# Tuning a minibinder against a hemerythrin-like protein

The target is a hemerythrin-like domain-containing protein from a Gammaproteobacteria bacterium. Its binding site is mostly helical, with a short stretch of loop alongside, and mixes hydrophobic side chains with polar and acidic ones.

Target sequence: MSKYELPVLSASDMPRVAFESMNDTHFEELELINKLGASLLEGLQDKHFYDDISDKLSLWVEHTREHFANENQLMENCSFPALAVHSGEHQRVIEQLEKIQAQWLDQHQVEPLAEYVFNDWVAWFDQHVNTMDMMTAQYLSQVFPESET

Starting minibinder, 93 residues: NFKEEVRRIYESRLSDAETEAALRAAFPELTDSAIDILMELLRAAAGAPSEERAERAFERLLRILYRGYENMMRYVRRVRRRLRRRRGGRRRR

The binder's third helix lies against the target's F80, P81, A82, V85, T131, M132 and M135. Its fourth helix follows the target from D126 to Y139 and also reaches D13.

Every structure and binding outcome here is a prediction from modelling, not a measurement. Each mutant is built on the best design so far, the incumbent, and compared with it. Mutations always refer to the binder.

## R63M

R63M ranks level with the starting design. Neither arginine nor methionine makes a lasting contact with the target from this spot on helix 4, which probably explains why removing the charge matters so little. The starting design remains the incumbent.

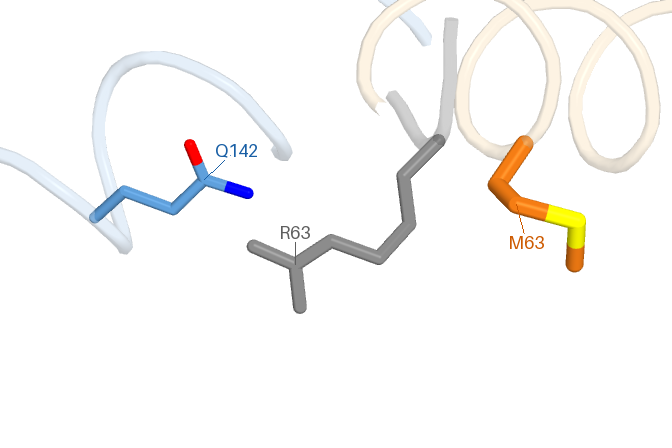
R63M near the target's Q142, with the old side chain in gray, the new one in orange and target residues in blue. Throughout, dashed lines are the polar contacts of just the one model drawn; some don't hold up in repeat predictions, and the text doesn't count them.

## R63Y and R86I

With R63Y and R86I, predicted binding is essentially unchanged. The tyrosine only grazes the target's Q138 and Q142, while the isoleucine gives up the arginine's faint touch on target N119. Binder A34 also loses contact with target T131. Both mutated positions appear peripheral, and neither mutation is kept.

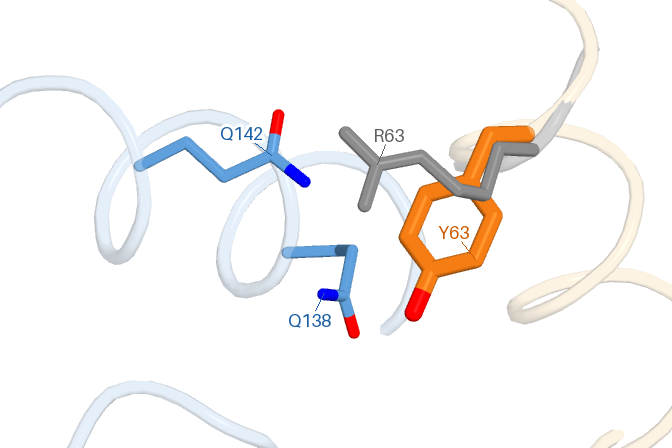
R63Y beside the target's Q138 and Q142.

## T31P

T31P is predicted to boost binding. In the loop before helix 3, threonine rests on the target's Q127, whereas proline rests on both Q127 and T131. Binder S33 gains a hydrogen bond to T131 and binder Y75 meets Q127, though binder D36 leaves target V85.

Proline restricts the backbone, so it may hold the start of the helix in a favorable position. This mutant becomes the incumbent.

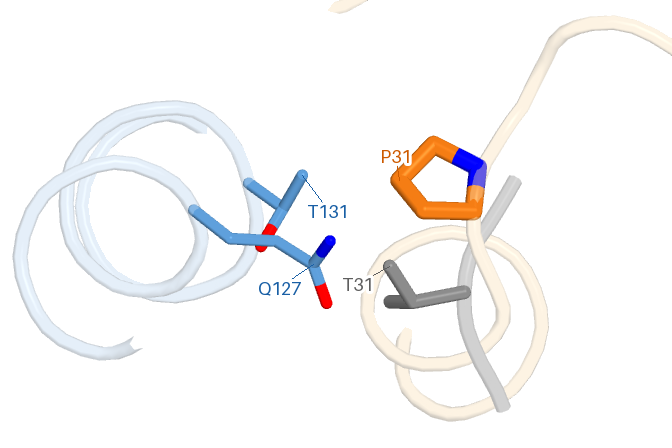
T31P with the target's Q127 and T131.

## L65M

The modelled interaction gets stronger with L65M. Both side chains reach from helix 4 to the target's M135, so the direct contact doesn't explain the gain. Elsewhere, binder L61 settles against target Y139, and binder R82 recovers a salt bridge to target D13 seen in the starting design. The more flexible methionine may let the helix sit better. L65M is carried forward.

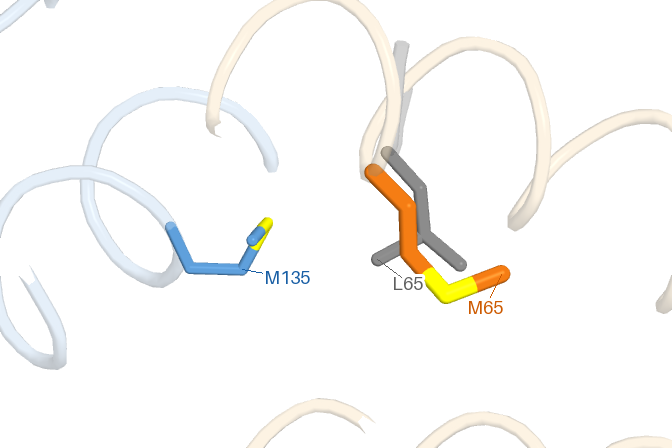
L65M next to the target's M135.

## I37K, A44G and G68Q

Together, I37K, A44G and G68Q rank far lower. The model finds no reliable placement for this binder, so its new contacts are unknown.

In the incumbent, I37 sits among the target's F80, A82, M132 and M135, where burying a lysine's charge would probably be costly. Glycine at 44 removes the methyl group that meets target P81 and may loosen helix 3. Glutamine at 68 adds polar bulk close to target M134 and M135. Any of these could contribute, and all are dropped.

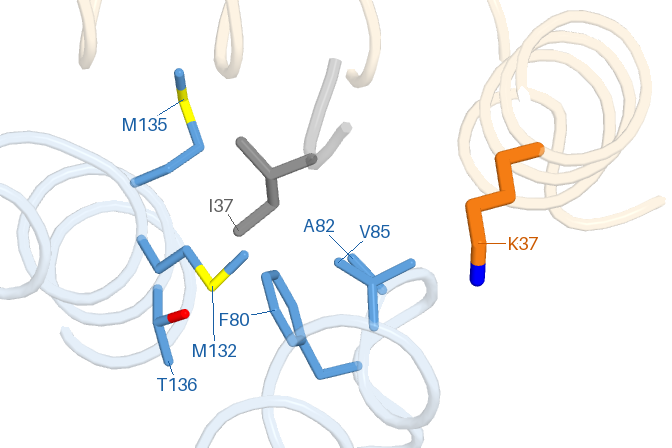
I37K, laid onto the incumbent's pose, among the target's F80, A82, M132 and M135.

## A34S, R60V and L61F

The combination of A34S, R60V and L61F is expected to reduce affinity sharply. On helix 3, serine only brushes the target's T131, where alanine sat snugly. On helix 4, valine swaps the arginine's glancing contacts with target Y139 and V143 for one with Q142, and phenylalanine meets Y139 as leucine did.

Binder P31 and S33 lose their hold on target T131, and S33 also leaves M132. New contacts form with target V85 and M135, suggesting a binder that has shifted. The blame can't be pinned on one mutation, and the incumbent stays.

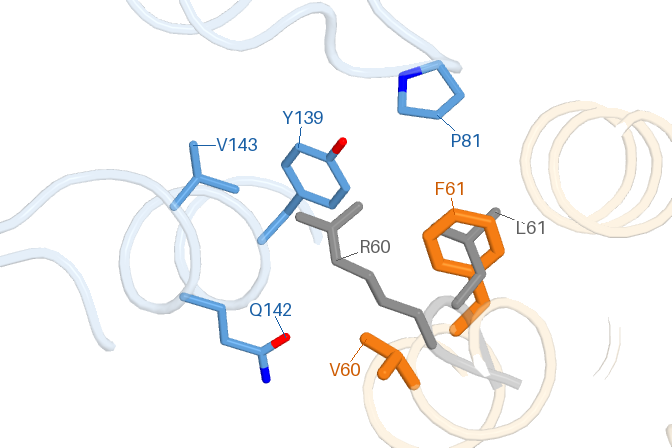
L61F and R60V near the target's Y139, Q142 and V143.

## A44V, I64V and M72V

With A44V, I64V and M72V, the modelled interaction gets much weaker. V44 still meets the target's P81. V64 keeps target Q138 and Y139 but no longer reaches Q142, and V72 adds target M135 to its contact with T131.

Other losses are spread out: binder L41 leaves target F80, M65 leaves M135, and R82 loses its salt bridge to D13. Valine branches close to the backbone and suits helices poorly, so the three together may disturb the fit. None is retained.

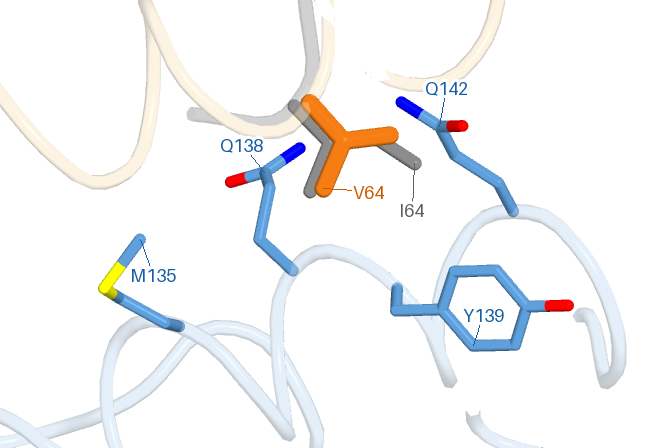
I64V with the target's M135, Q138, Y139 and Q142.

## I64T and R93Y

I64T with R93Y leaves expected affinity about where it was. Threonine keeps the isoleucine's contacts with the target's Q138 and Y139 and hydrogen-bonds to Q142, while binder R82 loses its salt bridge. Position 93, at the binder's tail, stays unengaged with either residue.

The partly polar surroundings of position 64 seem able to accept a hydroxyl group. With no net gain, the incumbent stands.

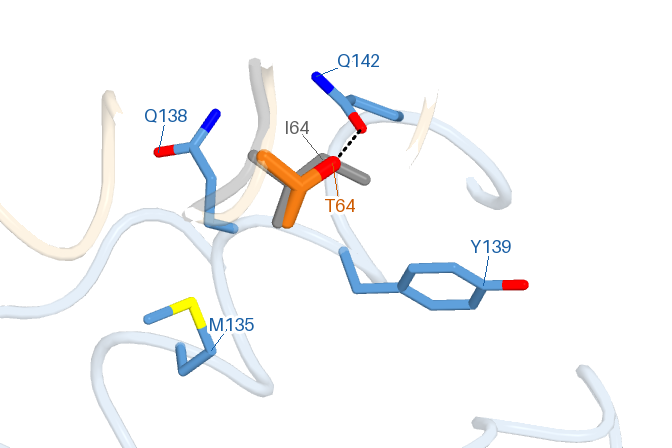
I64T beside the target's Q138, Y139 and Q142.

## E40Q and I64L

E40Q and I64L are predicted to diminish binding. Glutamine lies on the target's A82 and V85 just as glutamate did. Leucine keeps target Q138 and Y139 but trades Q142 for M135. The binder again loses its L41 contact with F80 and its R82 salt bridge.

Both lower-ranked mutants involving position 64 give up Q142, which hints that this contact is useful, although each carries other mutations. This pair is set aside.

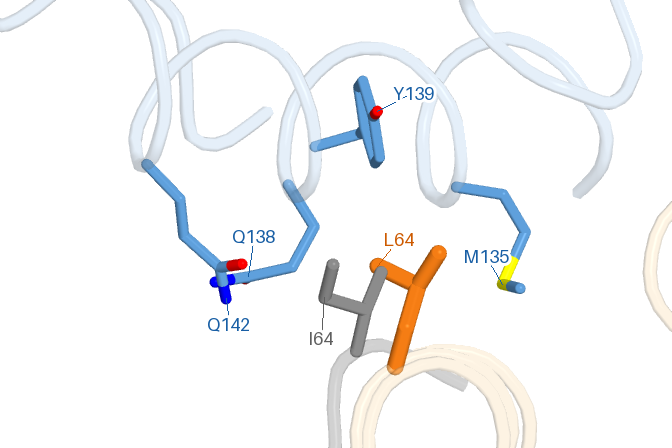
I64L with the target's M135, Q138, Y139 and Q142.

## A34H

A34H ranks lower than the incumbent. Histidine keeps the alanine's contact with the target's T131 and extends to M135. However, binder I37 and L41 both leave target F80, and binder M65 leaves M135. The ring may act as a wedge, gaining a contact at its neighbors' expense. Alanine stays.

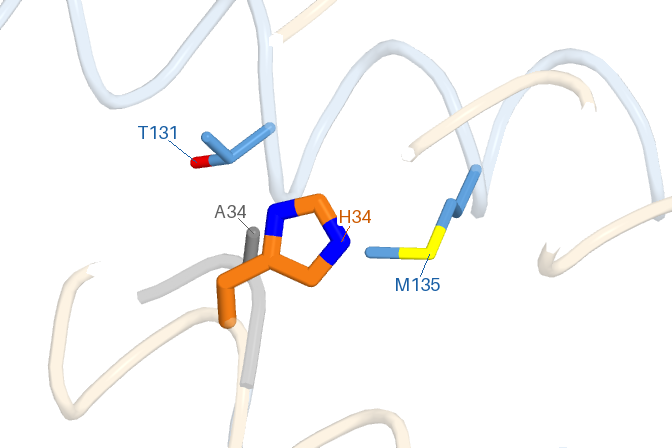
A34H against the target's T131 and M135.

## R60A

The modelled interaction holds steady with R60A. Arginine only skims the target's Y139 and V143, and alanine makes no consistent contact, so there seems little to lose. This suggests that the earlier drop involving R60V owed more to its companion mutations, though valine was never tried alone. The incumbent keeps R60.

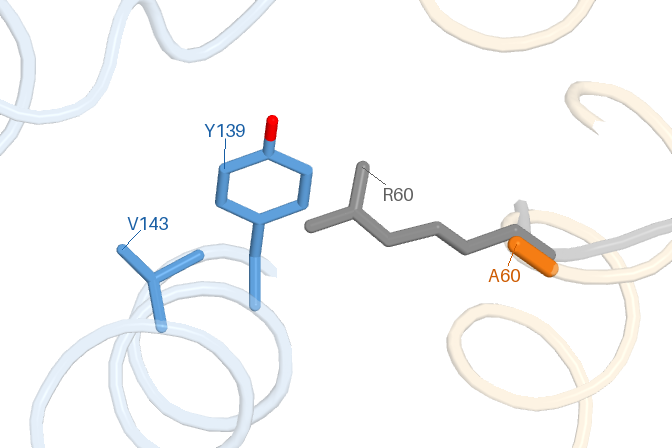
R60A near the target's Y139 and V143.

## I37M, L38M and G68A

I37M, L38M and G68A are jointly expected to enhance affinity. M37 preserves the contacts with the target's F80, A82, M132 and M135. M38 presses against target M135, which leucine hardly reached, and A68 turns glycine's marginal contacts with target M134 and M135 into firm ones. Binder M65 loses its own contact with M135.

The mutations plausibly fill space around the target's methionines, and alanine also favors a helix more than glycine does. Their separate shares are unknown, and all three enter the incumbent.

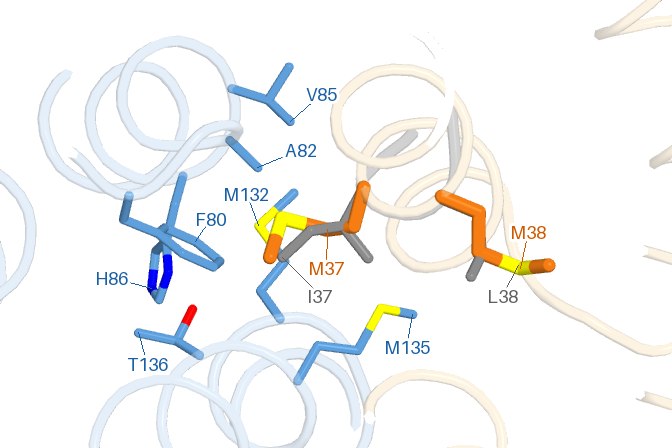
I37M and L38M by the target's F80, A82, M132 and M135.

## M37A

Predicted binding diminishes with M37A. Alanine still touches the target's M132 and M135 but loses F80 and A82. Binder S33 abandons target T131 and M132 to hydrogen-bond with E89, binder A34 leaves T131, and binder D36 returns to V85.

This single mutation suggests that position 37 needs enough hydrophobic bulk to span the target's loop and helix and keep its neighbors in place. Methionine is retained.

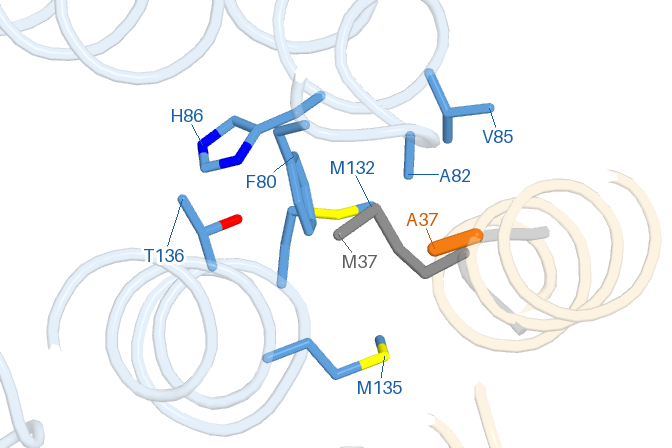
M37A among the target's F80, A82, M132 and M135.

## L41F and N71G

The mutant carrying L41F and N71G ranks higher. Leucine meets the target's F80 and P81, while phenylalanine covers those plus A82 and M135. Glycine at 71 gives up the asparagine's packing on target M134, retaining only slight contact there and at N130. Binder M65 regains M135.

The aromatic ring's wider coverage is an appealing explanation, but removing the asparagine could also help the surfaces fit. Both mutations are carried forward.

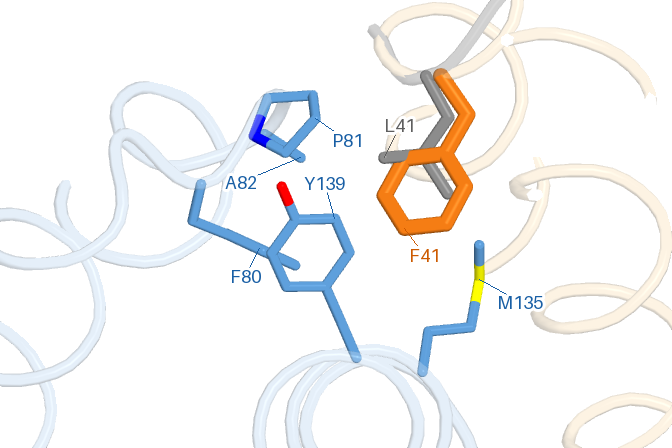
L41F with the target's F80, P81, A82 and M135.

## N1S and S33D

N1S and S33D make no appreciable difference to predicted binding. Position 1 has no lasting target contact either way. Aspartate at 33 stays on the target's M132 and switches the hydrogen bond from T131 to Q127, but brings a negative charge close to target E89. Binder R60 also loses a contact with Y139. The new bond may offset these costs, and neither mutation is adopted.

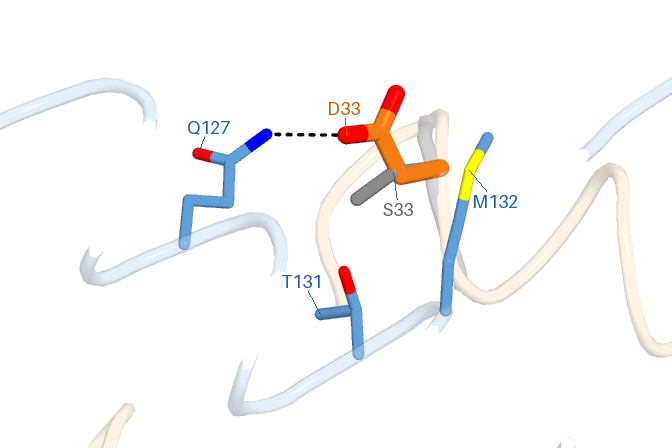
S33D near the target's Q127, T131 and M132.

## The final design

The best design carries T31P, I37M, L38M, L41F, L65M, G68A and N71G. It ranks far higher than the start, and its interface is predicted with confidence.

Final sequence: NFKEEVRRIYESRLSDAETEAALRAAFPELPDSAIDMMMEFLRAAAGAPSEERAERAFERLLRIMYRAYEGMMRYVRRVRRRLRRRRGGRRRR

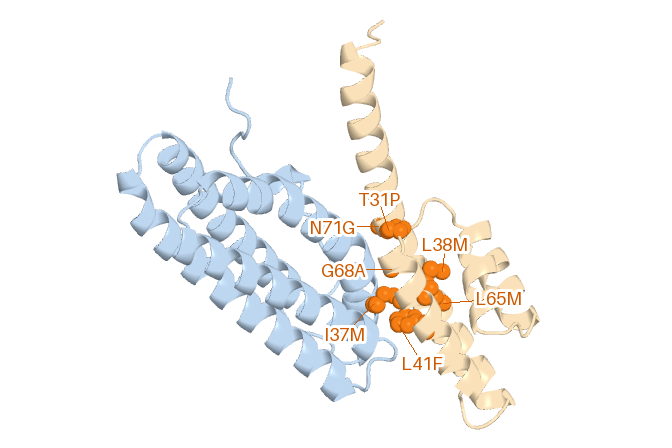
The final complex, with the target in pale blue, the binder in pale orange and side chains that differ from the start as orange spheres.

## What this target wants

The predictions favor close hydrophobic packing across the target's F80, P81, A82, M132 and M135. Binder position 37 does well with isoleucine or methionine, supported by methionine at 38, 65 and 72 and phenylalanine at 41. The best design keeps alanine at 34, 44 and 68, where space appears limited.

Around that core, the models favor proline at 31 and accept serine or aspartate as a hydrogen-bonding residue at 33. Isoleucine or threonine at 64 reaches target Q138, Y139 and Q142. Binder Y75 hydrogen-bonds to target Q127, and R78 and R82 pair with the target's acidic D126, with R82 also reaching D13, though these three binder positions were never mutated.

The predictions argue against shrinking position 37 or crowding position 34 and, less certainly, against a charge at 37 or several valines along the interface helices. They show little to gain from the changes tried at 1, 60, 63, 86 and 93.